Q: Which surface of the DHHA1 domain-containing protein from Candidatus Nanohaloarchaea does this antibody Fv cover?

Target: MQDEFNEVMDNYENEREIDREKMIIFFELESDFNITSSISTNMSTKTPDWIHLVIQKDEEANISARCQSGRVDLGKLMRKALPEEAVENGAEAGGHAKAAGASMDIEYLDEFKDNFTEIVD

Starting Fv: VH: EVQLVESGGGLIQPGGSLRLSCAASGLTVSDYAMHWVRQAPGKGLEWVSVLDNGGNTNYADSVKGRFTISRNNSKNTLYLQMNSLRAEDTAIYYCARSFWGTIWSWGQGTLVTVSS VL: DIQMTQSPSSVSASVGDRVTITCRASQGISDDVAWYQQKPGKAPQLLIYAAETLQSGVPPRFSGSGSGTDFTLTITSLQPEDFASYYCQQTKDESRLTFGGGTKVEIK

Backbone model:
Amino acid sequence: MQDEFNEVMDNYENEREIDREKMIIFFELESDFNITSSISTNMSTKTPDWIHLVIQKDEEANISARCQSGRVDLGKLMRKALPEEAVENGAEAGGHAKAAGASMDIEYLDEFKDNFTEIVD
Amino acid sequence: EVQLVESGGGLIQPGGSLRLSCAASGLTVSDYAMHWVRQAPGKGLEWVSVLDNGGNTNYADSVKGRFTISRNNSKNTLYLQMNSLRAEDTAIYYCARSFWGTIWSWGQGTLVTVSS
Amino acid sequence: DIQMTQSPSSVSASVGDRVTITCRASQGISDDVAWYQQKPGKAPQLLIYAAETLQSGVPPRFSGSGSGTDFTLTITSLQPEDFASYYCQQTKDESRLTFGGGTKVEIK
């Protein structure tokens, strides 16, 4: 757990995906432990205006999002970005302006990311 | 498909004890905030307790000190240990799974009747 | 604690009627409200979350609205399967859920 968290953070700078125009950071990981919230909280404190999406992948994608400044409403964005077919197949989203989450089958993750990026101003 | 199946309800005298179980399938109970919610006959929904994915617990004032929520991760099962039962604890007890405060999954409930 | 005051406690309506149910929070909760439908003898089911978002499979005759402290559930053309009890719930305080008192929708 702590060793896995430290190992993940060591690779963060090399593995994150950045949209500089919209100030979005995506970070995807495959961990045996659910550490997405800890990672997203840690990273969002350092860059509060950026939207940080930490995504744990296995058969499902589990997403933790943070934007500490609140320049966007993450709860609304997460709900709006859900693909229609994902919702029909049990996708869930929840949260509020500064912190939110979503869960979906892994096959919907790429469409979710595209939708999310498109709807961010 | 998510299923939550409660068991362990029954008829018990005041002052007695019962343990309710909620067997889950289609989700891992330790990944979510899990709740007990009860409904007295002909009455509304009353939240009883939560066990979140971080292991934190909370209880309604009416049950604090008498009820204990717990889970067994290897059995994927949530529990409610109910001690010092009172007539006003008579209700259907639902197991519930929440995501960001919204309950997305409900069990069908198990009836607890506390009567002399 | 966030208290939810729901009204009316019951409504008698006919098929095709418009039914409006209201819920008031004791403090501002933004859009952190869910609505549940409970048919007689059954467990509740999620109907609406985030004040206005319909759960998958919920007919479009259901709608939710509101923000802050005042929230509304509306059924625009009541159907026979809609005779049930309805509950609001604040979703802001995840460590202590609270429900409205419920509204029983009965056939006139």

A: It covers the target's glycine- and alanine-rich strands and loop from Glu92 to Ala102, plus Arg79 and Val87 in helices. All structures and binding effects here are computed, not measured, and may be mistaken. Antibody residues carry VH or VL and are numbered sequentially along each chain; the others are the target's.

Q: True or false: the mutant with VH W104R and VL Y49Q binds less tightly than the starting Fv.

A: False; it is predicted to bind more tightly and becomes the running best. VH Arg104 in CDR-H3 rests against Glu92, as the tryptophan does, and its positive charge adds a salt bridge. Framework VL Gln49 stays against Arg79 and adds a hydrogen bond to the Ala93 backbone. Either substitution could be responsible.

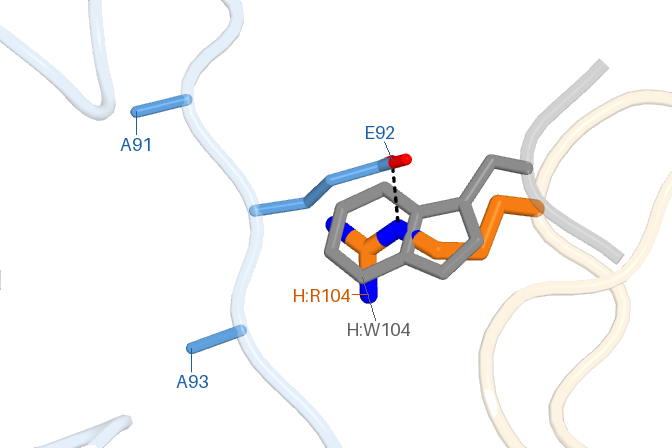
VH W104R near Glu92 and Ala93, with the old side chain gray, the new one orange and target residues blue. The close-ups each come from a single predicted structure, whose polar contacts are dashed; only those that persist from model to model count as bonds in the text.

Q: What happens to binding with VL D31R and VL T53S?

A: It is predicted to drop. VL Asp31 in CDR-L1 forms a salt bridge with Arg79, whereas arginine makes no lasting contact, plausibly because like charges repel. VL Ser53 sits closer against Arg79 than threonine does, apparently without compensating.

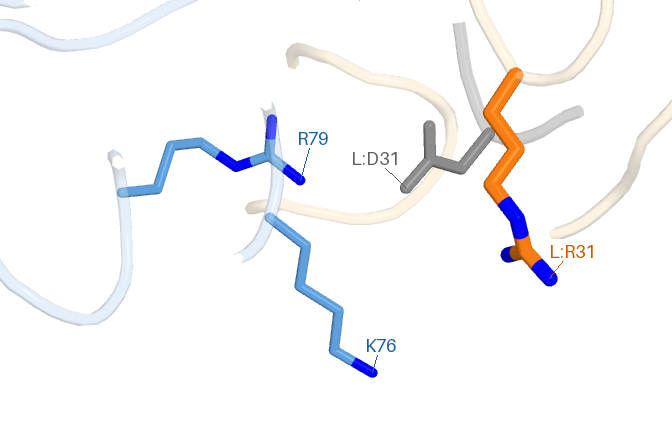
VL D31R near Lys76 and Arg79.

Q: What do VH R97Y and VL D32R do to affinity?

A: They sharply reduce predicted affinity, leaving no reliable placement on the target. In the running best, VH Arg97 pairs with Glu92 and VL Asp32 hydrogen-bonds to His96. Removing one charge and reversing the other probably disrupts these interactions.

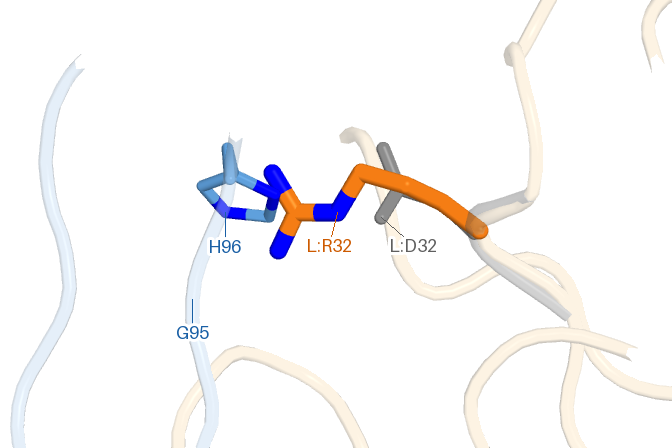
VL D32R near Gly95 and His96, overlaid on the earlier pose.

Q: Weaker or stronger: the mutant with VH W100Q and VL D32L?

A: Much weaker, by prediction. VH Trp100 lies across Gly94 to His96 and Ala99 to Gly101, where small residues let a flat ring approach the backbone. Glutamine reaches only Gly94 and Gly95, and VL Leu32 cannot hydrogen-bond to His96. Both losses may matter.

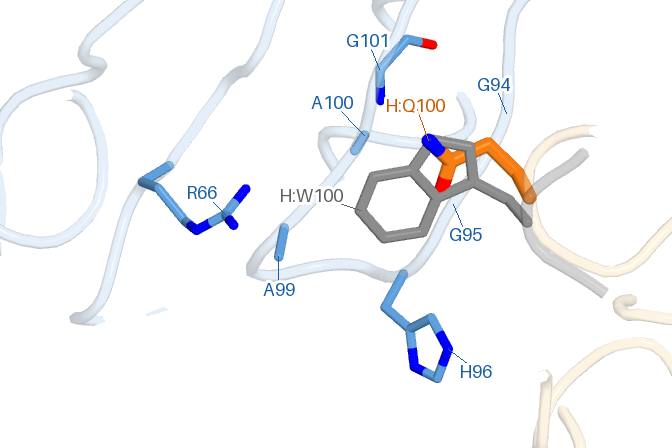
VH W100Q near Gly94, Gly95, His96 and Ala100.

Q: Suppose VH F99N, VH W100L, VL S56L and VL K92Y are present. Is the Fv a poorer binder?

A: Yes, a far poorer one in the prediction, with no trustworthy pose. VL Ser56 and VL Lys92 only graze the target, so the likelier cause is losing both CDR-H3 rings. These include VH Phe99, which covers Glu92 to Gly94, Gly101 and Ala102.

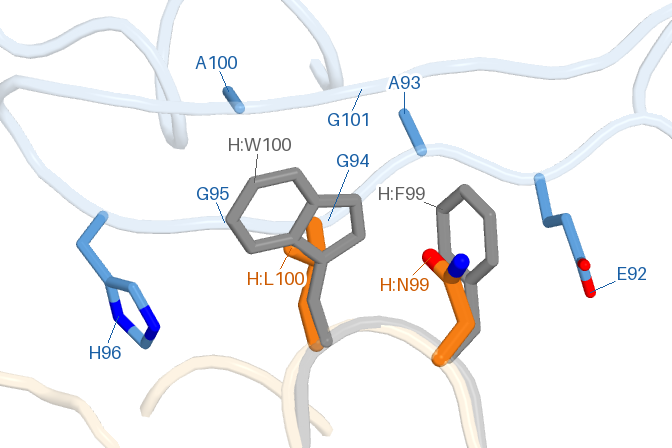
VH W100L and VH F99N near Glu92, Gly94 and Gly101, overlaid on the earlier pose.

Q: Do VH F99W and VL T53S weaken or strengthen binding?

A: They greatly weaken predicted binding. Yet VH Trp99 touches the same residues as phenylalanine, and VL Ser53 skims Arg79 just as threonine does. The contacts do not explain the drop.

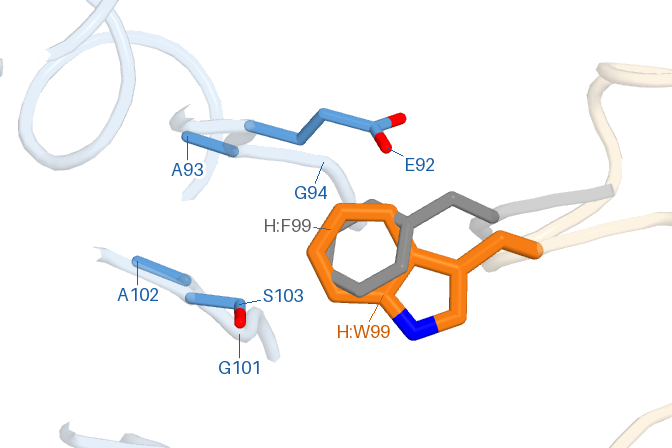
VH F99W near Glu92, Gly94 and Ala102.

Q: True or false: the mutant with VL A50R and VL S56L binds less tightly than the running best.

A: False; predicted binding is tighter, and both CDR-L2 substitutions carry forward. VL Ala50 simply touches Arg79, while the long arginine forms a salt bridge with Asp73, lies against Gly75 and His96, and hydrogen-bonds to the Gly95 backbone. VL Leu56 settles on Val87 and Glu88, where serine only brushes Val87. Together these gains seem to outweigh the lost bridge from VL Asp31 to Arg79.

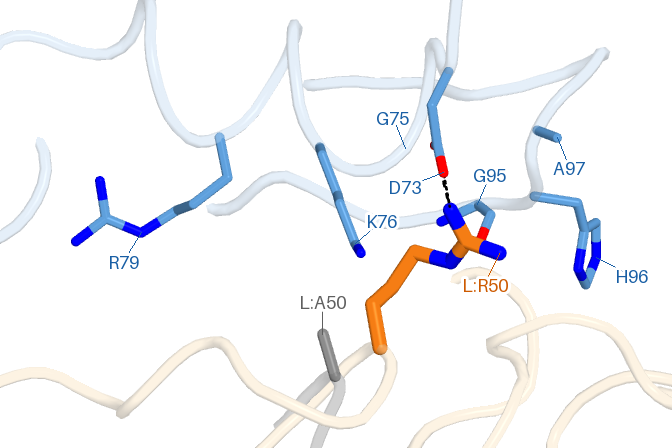
VL A50R near Asp73, Gly75, Gly95 and His96.

Q: What happens to binding with VL S30D and VL K92Y?

A: It likely stays put, by prediction, and the running best stands. VL Asp30 just reaches Ala97, where serine has no stable contact, and VL Tyr92 grazes His96 as lysine does. Both positions seem peripheral.

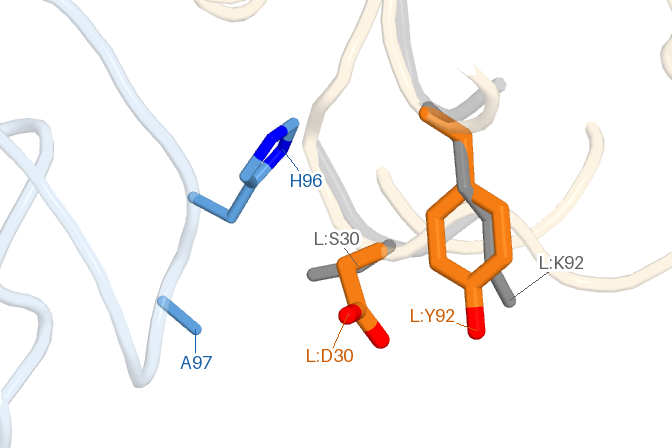
VL K92Y and VL S30D near His96 and Ala97.

Q: What do VH W100F and VL D32E do to affinity?

A: They reduce predicted affinity. The smaller VH Phe100 ring keeps most of tryptophan's footprint but misses Gly94. VL Glu32 retains the hydrogen bond to His96 but no longer nestles against it. VL Gln49 also loses its bond to Ala93, suggesting that even conservative substitutions loosen this fit.

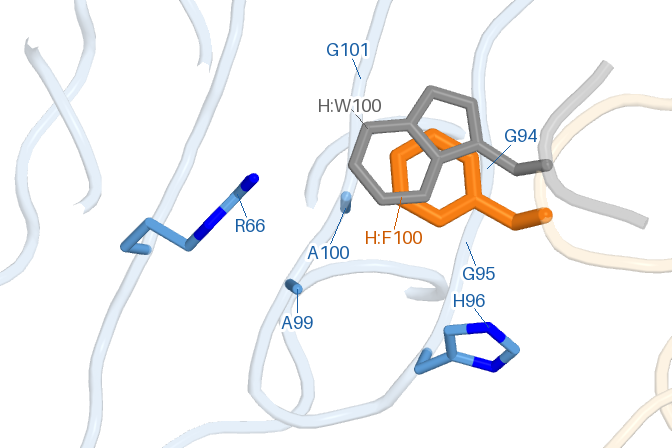
VH W100F near Gly94, His96 and Gly101.

Q: Weaker or stronger: the mutant with VH R104G and VL E94D?

A: Far weaker, according to the prediction. Glycine gives up the VH Arg104 salt bridge with Glu92. In CDR-L3, VL Glu94 touches and hydrogen-bonds to His96, but aspartate loses hold, perhaps because it is shorter.

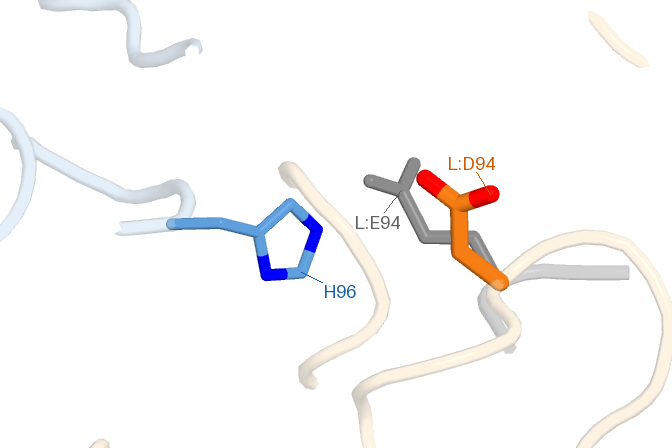
VL E94D near His96.

Q: Suppose VL S30D, VL D31G, VL Q49D and VL R96H are present. Is the Fv a poorer binder?

A: No, it is predicted to be a better one, and all four carry forward. VL Asp49 trades glutamine's bond to Ala93 for a salt bridge with Arg79, possibly offsetting the positive VH Arg104 and VL Arg50, now near that residue. VL Gly31 gives up aspartate's bridge to Lys76 but also escapes the like charge of Asp73. VL Asp30 skims Ala97, and neither residue at VL 96 makes lasting contact. No single substitution can be credited.

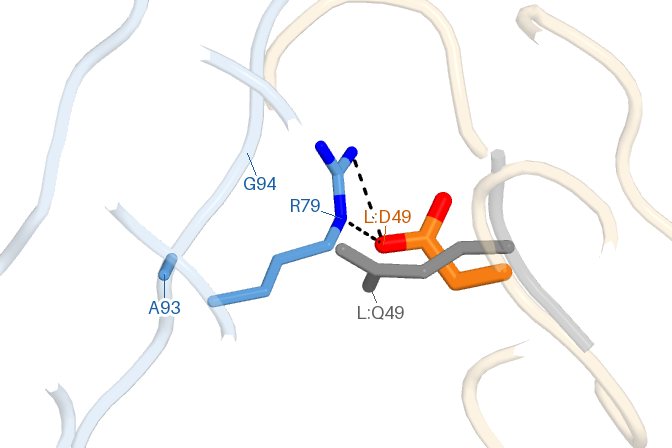
VL Q49D near Arg79, Ala93 and Gly94.

Q: Do VL E52D and VL E94F weaken or strengthen binding?

A: They weaken it in the prediction. VL Asp52 gains a salt bridge with Lys76, which glutamate only grazes. However, VL Phe94 touches His96 without glutamate's hydrogen bond, and the bridge from VL Asp49 to Arg79 disappears. The losses apparently outweigh the gain.

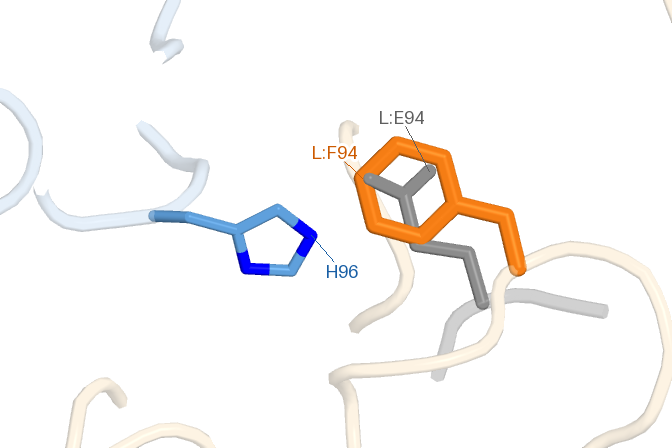
VL E94F near His96.

Q: True or false: the mutant with VH W100E and VL D32N binds less tightly than the running best.

A: True; predicted binding is far weaker, and the pose is uncertain. Glutamate puts a charge where VH Trp100 covers small, uncharged residues, probably a poor match. VL Asn32 also removes a negative charge beside His96.

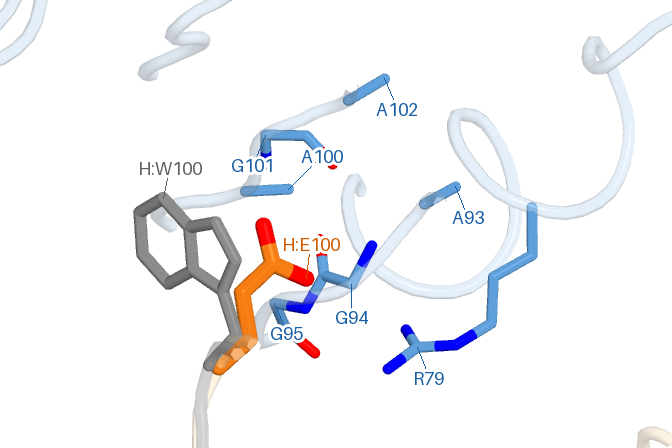
VH W100E near Gly94, Gly95 and Gly101, overlaid on the earlier pose.

Q: What happens to binding with VH R97K, VH W100M, VL D32Q and VL K92Y?

A: It is expected to fall steeply, with no dependable pose. Lysine keeps the charge facing Glu92, but methionine lacks the broad ring of VH Trp100, and glutamine lacks the charge of VL Asp32. VL K92Y, tolerated earlier, seems the least likely cause.

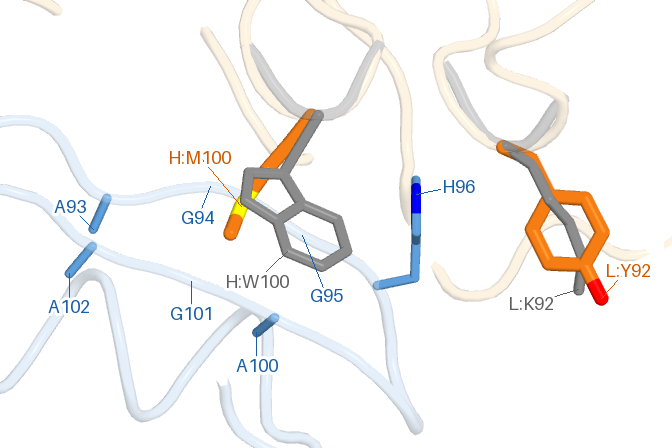
VH W100M and VL K92Y near Gly95, His96 and Ala100, overlaid on the earlier pose.

Q: What do VH W100G and VL E52W do to affinity?

A: They cut predicted affinity severely, and the Fv cannot be placed reliably. Glycine removes the whole VH Trp100 side chain, the likelier culprit, though the added bulk at VL 52 near Lys76 may contribute.

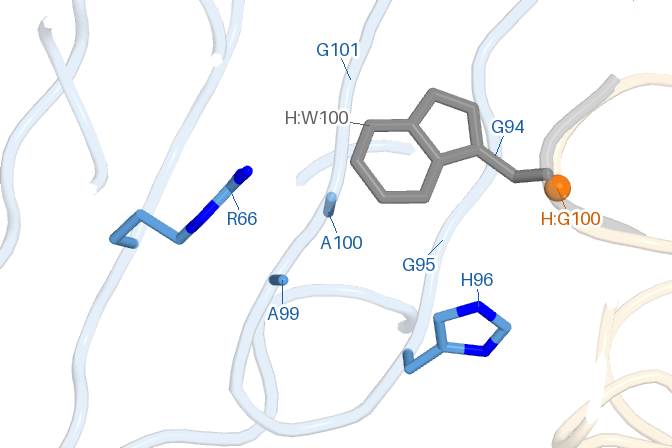
VH W100G near Gly94, His96 and Gly101, overlaid on the earlier pose.

Q: Weaker or stronger: the mutant with VH F99E, VL D30R, VL R50Q and VL T91L?

A: Much weaker as modelled, with no clear pose. VH Glu99 replaces a ring with an acid beside Glu92, inviting repulsion, and VL Gln50 cannot form arginine's salt bridge with Asp73. VL Asp30 and VL Thr91 make only glancing contacts, so they probably matter less.

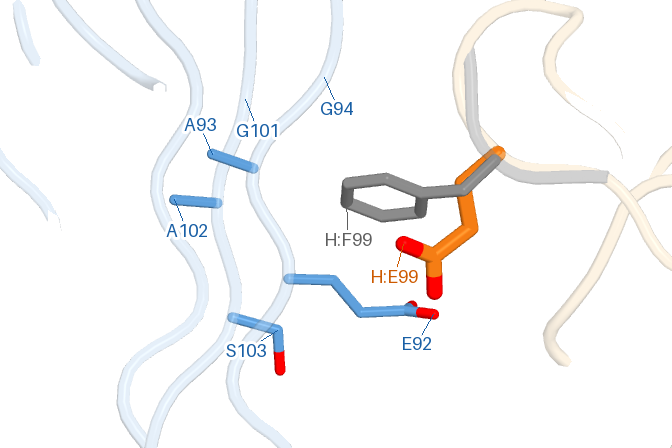
VH F99E near Glu92, Ala93 and Ala102, overlaid on the earlier pose.

Q: Suppose VH W100L, VL R50Q, VL E52Y and VL L56Y are present. Is the Fv a poorer binder?

A: Yes, far poorer by prediction, again without a credible pose. Losing both the VH Trp100 ring and the VL Arg50 charge probably explains much of it. The effects of tyrosines near Lys76 and Glu88 cannot be separated out.

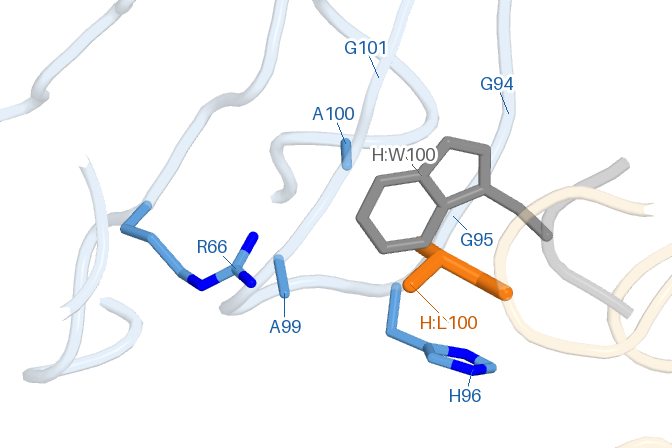
VH W100L near Gly94, His96 and Gly101.

Q: Which design is best overall?

A: The mutant that adds VL S30D, VL D31G, VL Q49D and VL R96H to VH W104R, VL A50R and VL S56L. It is predicted to bind far better than the starting Fv, with a confidently modelled interface.

Final Fv: VH: EVQLVESGGGLIQPGGSLRLSCAASGLTVSDYAMHWVRQAPGKGLEWVSVLDNGGNTNYADSVKGRFTISRNNSKNTLYLQMNSLRAEDTAIYYCARSFWGTIRSWGQGTLVTVSS VL: DIQMTQSPSSVSASVGDRVTITCRASQGIDGDVAWYQQKPGKAPQLLIDRAETLQLGVPPRFSGSGSGTDFTLTITSLQPEDFASYYCQQTKDESHLTFGGGTKVEIK

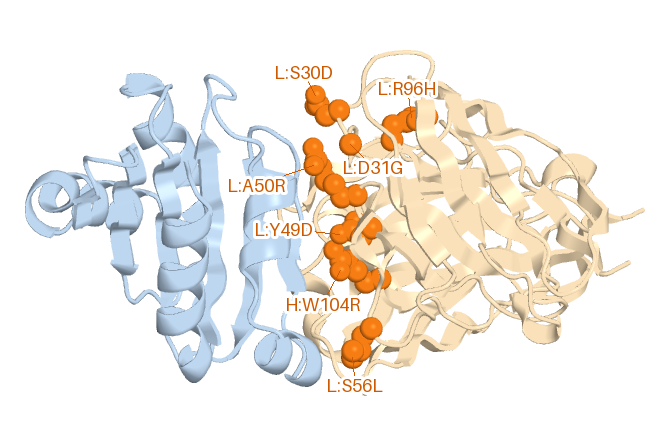
The final complex, with the target pale blue, the Fv pale orange and side chains that differ from the start as orange spheres.

Q: What does this target want from a binder?

A: The predictions favor aromatic rings on its glycine-rich surface, specifically VH Phe99 and VH Trp100, surrounded by complementary polar side chains. VH Arg97 pairs with Glu92, VL Arg50 with Asp73, and VL Asp49 with Arg79. The acids VL Asp32 and VL Glu94 hydrogen-bond to His96, VH Arg104 ends up bonded to the Ala93 backbone, and VL Leu56 packs against Glu88.

They disfavor replacing either ring, even with another aromatic, removing those arginines, or altering the acids around His96. Because the substitutions come in groups, these preferences remain inferences.